# Designing a nanobody against an LpdD-like protein

The target was an LpdD-like chaperone-like domain-containing protein from Methanosarcinaceae, possibly a single domain of it.

Target: MFKTTRKVGRIEIILEAKKLGEDYLLTLTGGKEHVGAVAVGTLDKKSGRASSSVLTLPGHREEQLALDSARRISGATGKTSVVVAGIHVDNIIPEEIKEIISAAEEMVGSFIASCEKSEVTARRSE

Starting nanobody, numbered sequentially: QVQLQESGGGLVQAGGSLRLSCTTSGLTAAYPRLSWFRQAPGEEREFVGAISRGDGITDYADSVKGRFTISRDNAKNTFYLQMNSLKTEDTAVYYCAAREIRPDSSRPVKYYWGQGTQVTVSS

Backbone model:
């Protein structure tokens, strides 16, 4: 289990991840937690390119954030990933939205870095 | 077959900068991600950062964010680690690596490693 928390102004953003076999399930939440978007990422092993798909409930920023996060995680790890995003802040302003997106992107980067460290230190190739 | 060779290591004073190079050959679509790791004496190999070859997206360890940058020159089959604001804690042997896609995703990830280049940061 991976968990990281970032305070962004008046809310806390939480990224949690667990393994489902060799795949990843992540939640990216903040404020009034809910399910706003669900994205699935994959890596095409023939081309080496990542892609993602998203199922949305109301919420424009969550769908793009979930979509981009899932694609990025799968591109980096080669594993299937599922990202559930749900961030809601009452009376949010554009600058707060930018800060939240930026923090979430950094937190996804930290998760990816932890995956690569764990892959090297936990697995031996002989 | 994949081959990787690091260069550009050396002695540098704290606060200084250094650019490492990793020259590659044999990289097919099976190696979509290129990484830098480092290892100090008596410690495990530590992730530093990586670049995805398909879209150029980079990822960094928290300890180097804002100080280190990965870039590439596809014409020269080379990718770089620019290290700025160096600290004595950055002293290590730096390795580049290529991460192999496996046909069976349930199998362990395989990395191919360079031989390493020493970076020493003096106070």
């Amino acid at each position: 289990m991976f968990k990281t928390t970032r305070k962004v102004g008046r809310i806390e953003i939480i990224l949690e991840a667990k393994k489902l076999g060799e795949d990843y399930l992540l939640t990216l939440t903040g404020g009034k937690e809910h399910v706003g978007a669900v994205a699935v990422g994959t890596l095409d092993k023939k081309s080496g390119r990542a892609s993602s798909s998203v199922l949305t409930l109301p919420g424009h920023r969550e769908e793009q954030l979930a979509l981009d996060s899932a694609r990025r995680i799968s591109g980096a790890t080669g594993k299937t990933s599922v990202v559930v995003a749900g961030i809601h802040v009452d009376n949010i302003i554009p600058e707060e939205i930018k800060e939240i997106i930026s923090a979430a992107e950094e937190m996804v980067g930290s998760f990816i870095a932890s995956c690569e460290k764990s892959e090297v230190t936990a697995r031996r190739s002989e | 077959q994949v081959q990787l060779q690091e260069s550009g290591g050396g002695l540098v004073q704290a606060g200084g900068s250094l650019r490492l190079s990793c020259t590659t050959s044999g990289l097919t679509a099976a190696y979509p991600r290129l990484s830098w790791f480092r290892q100090a004496p008596g410690e495990e190999r530590e992730f530093v950062g990586a670049i995805s070859r398909g879209d150029g997206i980079t990822d960094y360890a928290d300890s180097v964010k804002g100080r280190f940058t990965i870039s590439r020159d596809n014409a020269k089959n080379t990718f770089y680690l620019q290290m700025n604001s160096l600290k004595t804690e950055d002293t290590a042997v730096y390795y580049c690596a290529a991460r192999e896609i496996r046909p069976d995703s349930s199998r362990p990830v395989k990395y191919y490693w360079g031989q390493g280049t020493q970076v020493t940061v003096s106070s």

Binding was never measured; all structures and outcomes here were computed predictions.

## Across the CDR loops

Trial 1 made R33->G in CDR1, and the prediction read as a large loss in affinity. Binder R33 had packed against target A76 and E116 and formed a salt bridge with the latter. Glycine offers neither charge nor bulk, which probably explains why no reliable complex emerged.

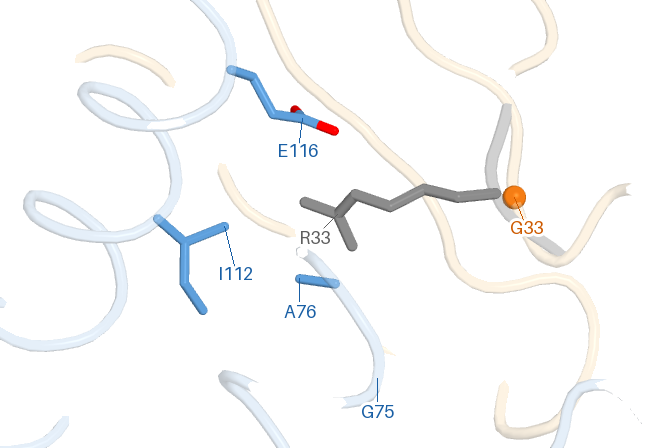
R33->G overlaid on the earlier pose near target G75, A76, I112 and E116, with the old side chain gray, the new one orange and target residues blue. The close-ups each come from a single predicted structure, whose polar contacts are dashed; a bond that most other predictions lack is treated as absent in the text.

Trial 2 assessed S52->T/P108->D, and the binder was predicted to far outperform the template. In CDR2, T52 only grazed target G75 and A76, as serine had. In CDR3, D108 gave up proline's faint contact with target R123. Elsewhere the contacts rearranged: binder S35 gained a hydrogen bond to target E116 and binder P32 moved from target G48 to L43, while links to target R71 and S110 disappeared. Neither mutation could be credited alone, and both entered the template.

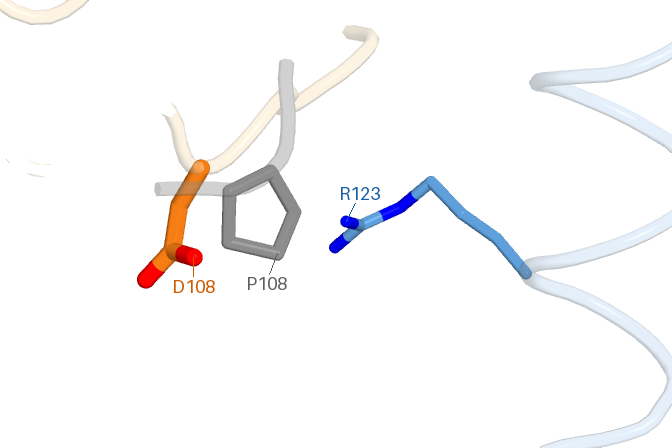
P108->D beside target R123.

For trial 3, A29->P in CDR1, the computed verdict was an improved binder. Alanine had merely brushed the target's K45–G48 loop, whereas proline packed against K46 and S47. Its ring plausibly added contact surface and stiffened CDR1. The template took on P29.

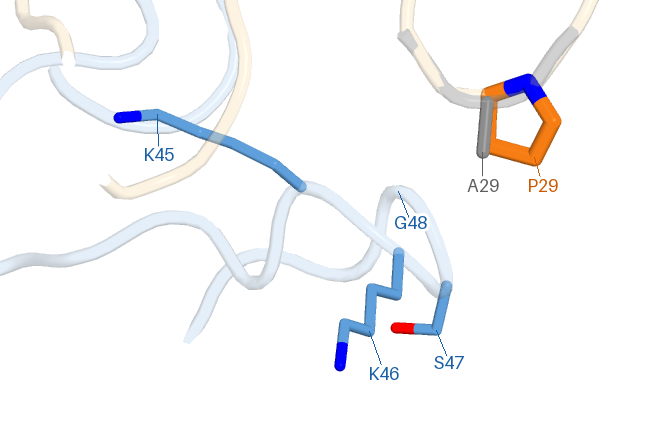
A29->P with target K45, K46, S47 and G48.

In trial 4, I101->V in CDR3 produced tighter predicted binding than the template. Both side chains rested on target K45 and G78, so the shorter valine may simply have fitted better. Farther away, binder K65 gained a salt bridge with target E106, while binder F37 and Y111 stopped packing on target E116. V101 was carried forward.

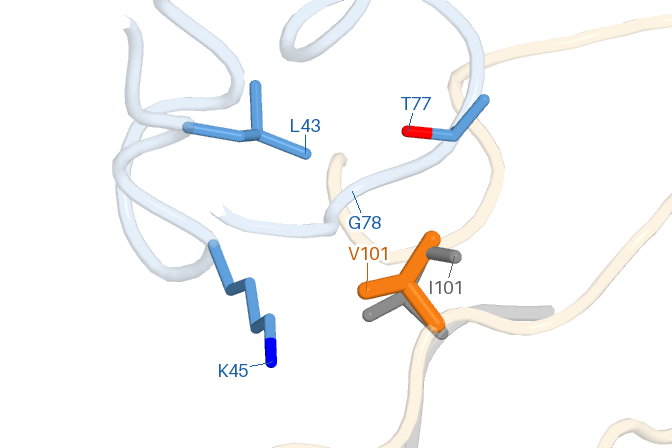
I101->V among target L43, K45, T77 and G78.

## The CDR3 flank and the rim

Adding Y111->R to CDR3 in trial 5 was expected to make binding much weaker. Tyrosine had hydrogen-bonded to target E119 and packed against E119 and V120. Arginine formed salt bridges with target E116 and E119 but lost that packing, suggesting that charge pairing could not replace the aromatic ring. The template kept Y111.

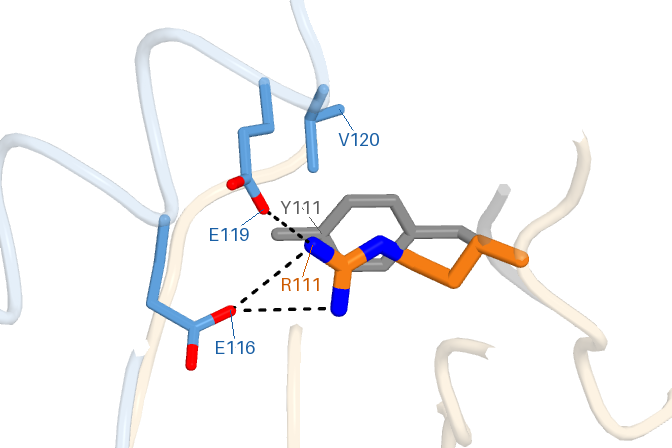
Y111->R with target E116, E119 and V120.

Trial 6, G54->S in CDR2, probably made no real difference to predicted affinity. Glycine had no stable contact, and serine only skimmed target G48, A50 and G75. There appeared to be room for a small side chain but little for it to grip, and G54 stayed.

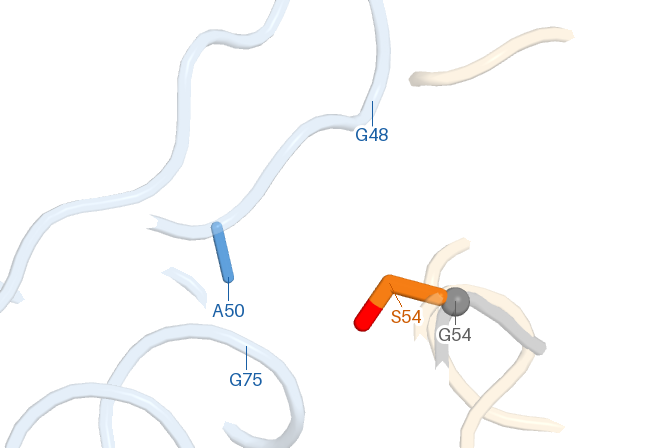
G54->S near target G48, A50 and G75.

With D108->S in trial 7, the modelled binder performed like the template. Neither residue at this CDR3 position engaged the target consistently, so the negative charge seemed dispensable. Binder R107 gained a salt bridge with target D23, while binder K65 lost its own with target E106. D108 was retained.

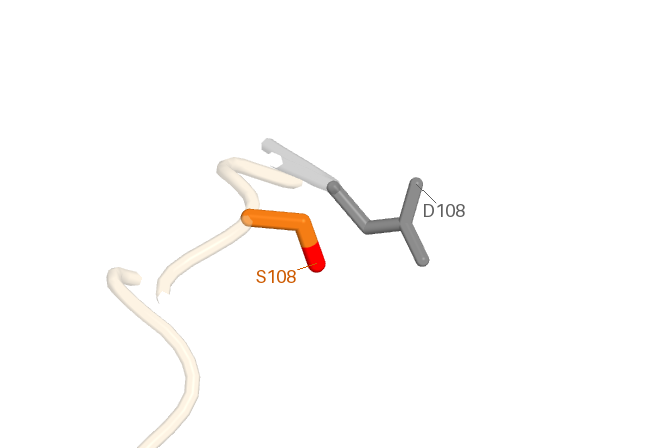
D108->S, with no target residue close enough to draw.

The predicted verdict on trial 8, S106->N in CDR3, was an equivalent binder. Neither polar side chain held on to the target, and a new salt bridge between binder E44 and target R124 brought no evident benefit. The template was unchanged.

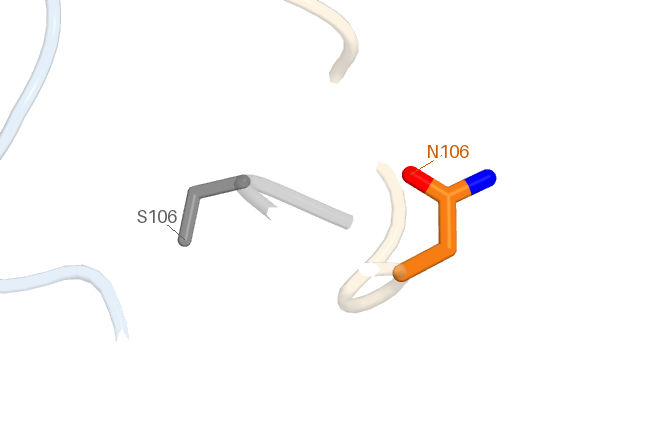
S106->N, with the old binder overlaid on the new pose and no target residue close enough to draw.

## CDR2 and CDR3 along the target's helices

In trial 9, R99->M/R107->E in CDR3 gave far looser predicted binding than the template. Although close to the like-charged target K79, binder R99 had packed on target T77, hydrogen-bonded to its backbone and formed a salt bridge with target E119. Methionine cannot supply those polar interactions. Binder R107 had lain against target E22, which a glutamate might repel. Either mutation could explain the lack of a dependable pose, and neither was kept.

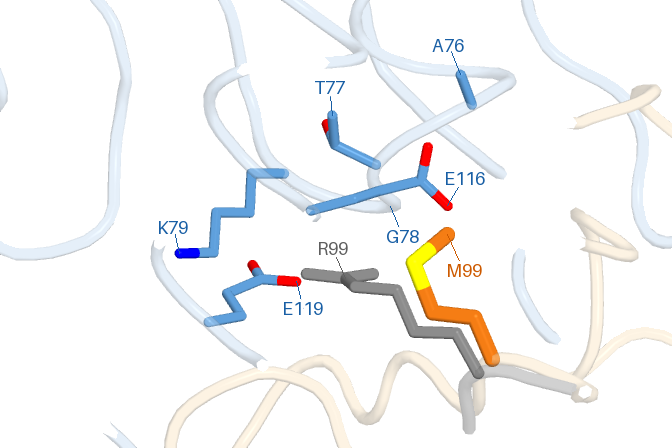
R99->M overlaid on the earlier pose near target T77, K79, E116 and E119.

Introducing T52->N into CDR2 in trial 10 was expected to weaken binding greatly. By now binder T52 packed against target A76, and asparagine did too, so local contacts did not explain the result. Binder D59 shifted from target G109 to I112, and the salt bridge to target E106 gave way to one with R71. Perhaps the more polar amide nudged the binder out of position. T52 stayed.

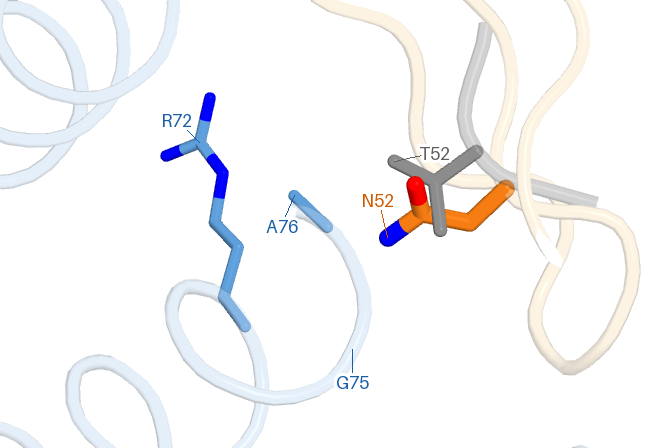
T52->N with target R72, G75 and A76.

Trial 11, Y111->T in CDR3, pointed to a large loss in predicted affinity and yielded no trustworthy pose. Threonine keeps a hydroxyl but was probably too short to reach target E119 and cover V120. Together with the arginine variant, this argued for tyrosine's combination of ring and hydroxyl, which the template retained.

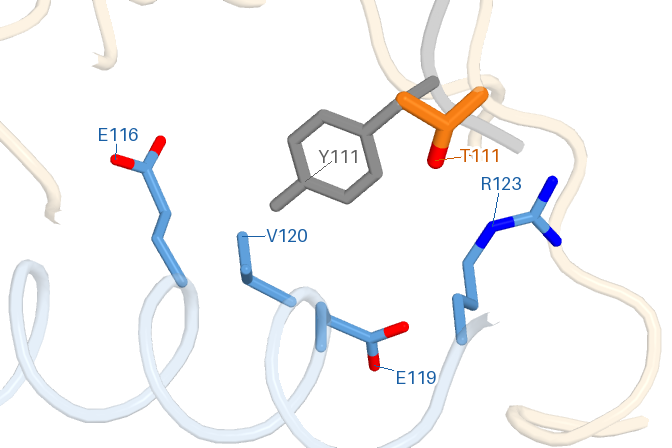
Y111->T near target E116, E119, V120 and R123.

Trial 12 assessed D55->W/V101->H, and the binder was predicted to fall far short of the template. In CDR2, D55 had only grazed target R72, while V101 in CDR3 had packed on target K45 and G78. Either larger ring might have crowded the interface, but with paired mutations and no reliable pose, the cause remained open. Both were dropped.

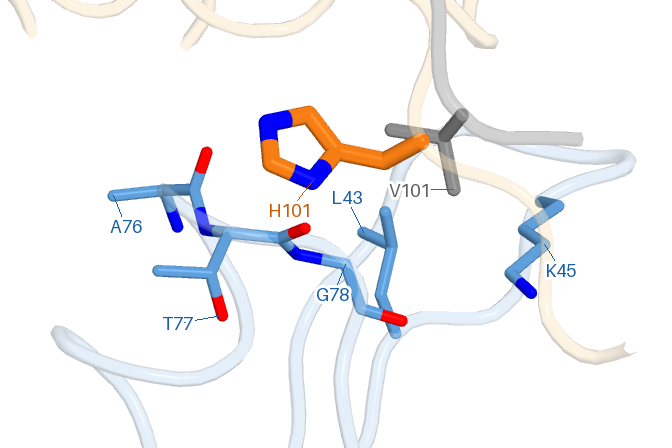
V101->H overlaid on the earlier pose among target L43, K45, A76, T77 and G78.

For V101->N in trial 13, the computed verdict was a severely impaired binder. Asparagine still touched target K45 but traded G78 for L43, and binder T52 lost its packing on target A76. Set beside isoleucine and valine, this suggested a site suited to a compact, nonpolar side chain. V101 remained.

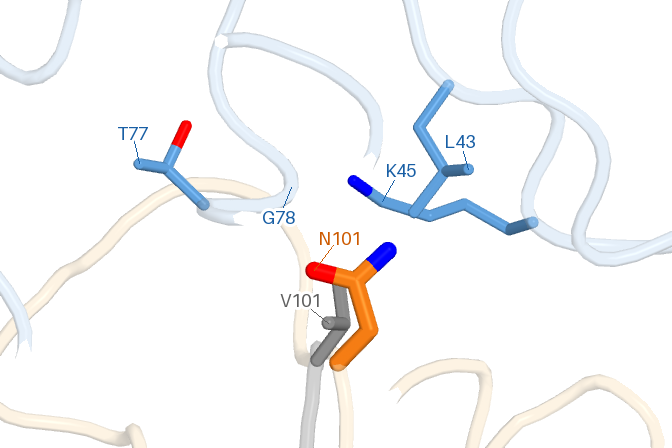
V101->N with target L43, K45, T77 and G78.

## CDR1 at target E116

In trial 14, R33->K produced much looser predicted binding than the template. Arginine had packed against target E116 and formed a salt bridge with it; lysine, despite its equal charge, gave no credible pose. Since glycine had also fared badly, arginine's reach and flat guanidinium group probably mattered beyond charge alone. R33 was kept.

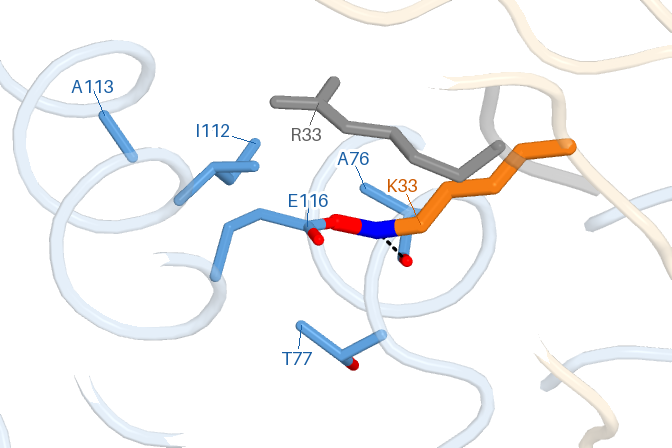
R33->K near target A76, T77, I112, A113 and E116.

Adding S35->G/S106->T in trial 15 was expected to make binding far weaker. Glycine removed binder S35's hydrogen bond to target E116, and packing on target A76 and G109 also disappeared. Position 106 in CDR3 remained out of steady contact and had tolerated asparagine, making S35->G the likelier cause, although it was never tested alone. Neither mutation was adopted.

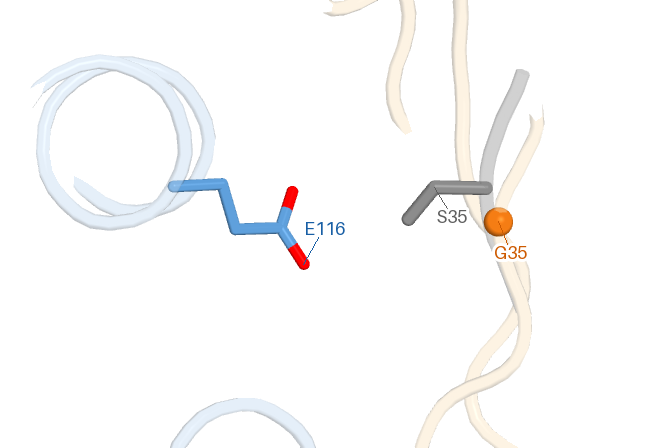
S35->G beside target E116.

## The whole interface

The best design came from trial 4 and carried A29->P/S52->T/I101->V/P108->D. It was predicted to bind far better than the start, with a confidently modelled interface.

Final nanobody: QVQLQESGGGLVQAGGSLRLSCTTSGLTPAYPRLSWFRQAPGEEREFVGAITRGDGITDYADSVKGRFTISRDNAKNTFYLQMNSLKTEDTAVYYCAAREVRPDSSRDVKYYWGQGTQVTVSS

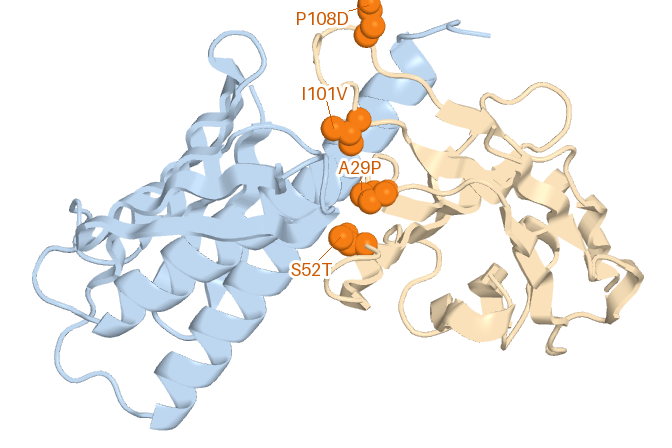
The final complex, with the target pale blue, the binder pale orange and side chains differing from the start as orange spheres.

The predictions favored a binder centered on the target's acidic E116 and E119 and their nonpolar neighbor V120. That surface called for arginine at binder position 33 and tyrosine at 111, probably supported by S35's hydroxyl and R99's positive charge. The binder's framework aromatics F37, F47 and W113 packed along the same helix, and binder D59 paired with target R72, though none of these was varied.

Around this core, the models preferred compact packing residues: binder P29 against target K46 and S47, V101 against target K45 and G78, and T52, rather than asparagine, against target A76. Binder positions 54, 106 and 108 tolerated small polar substitutions without benefit. The predictions argued against replacing R33 even with lysine, giving up the ring of Y111, or putting a polar amide at 52 or 101.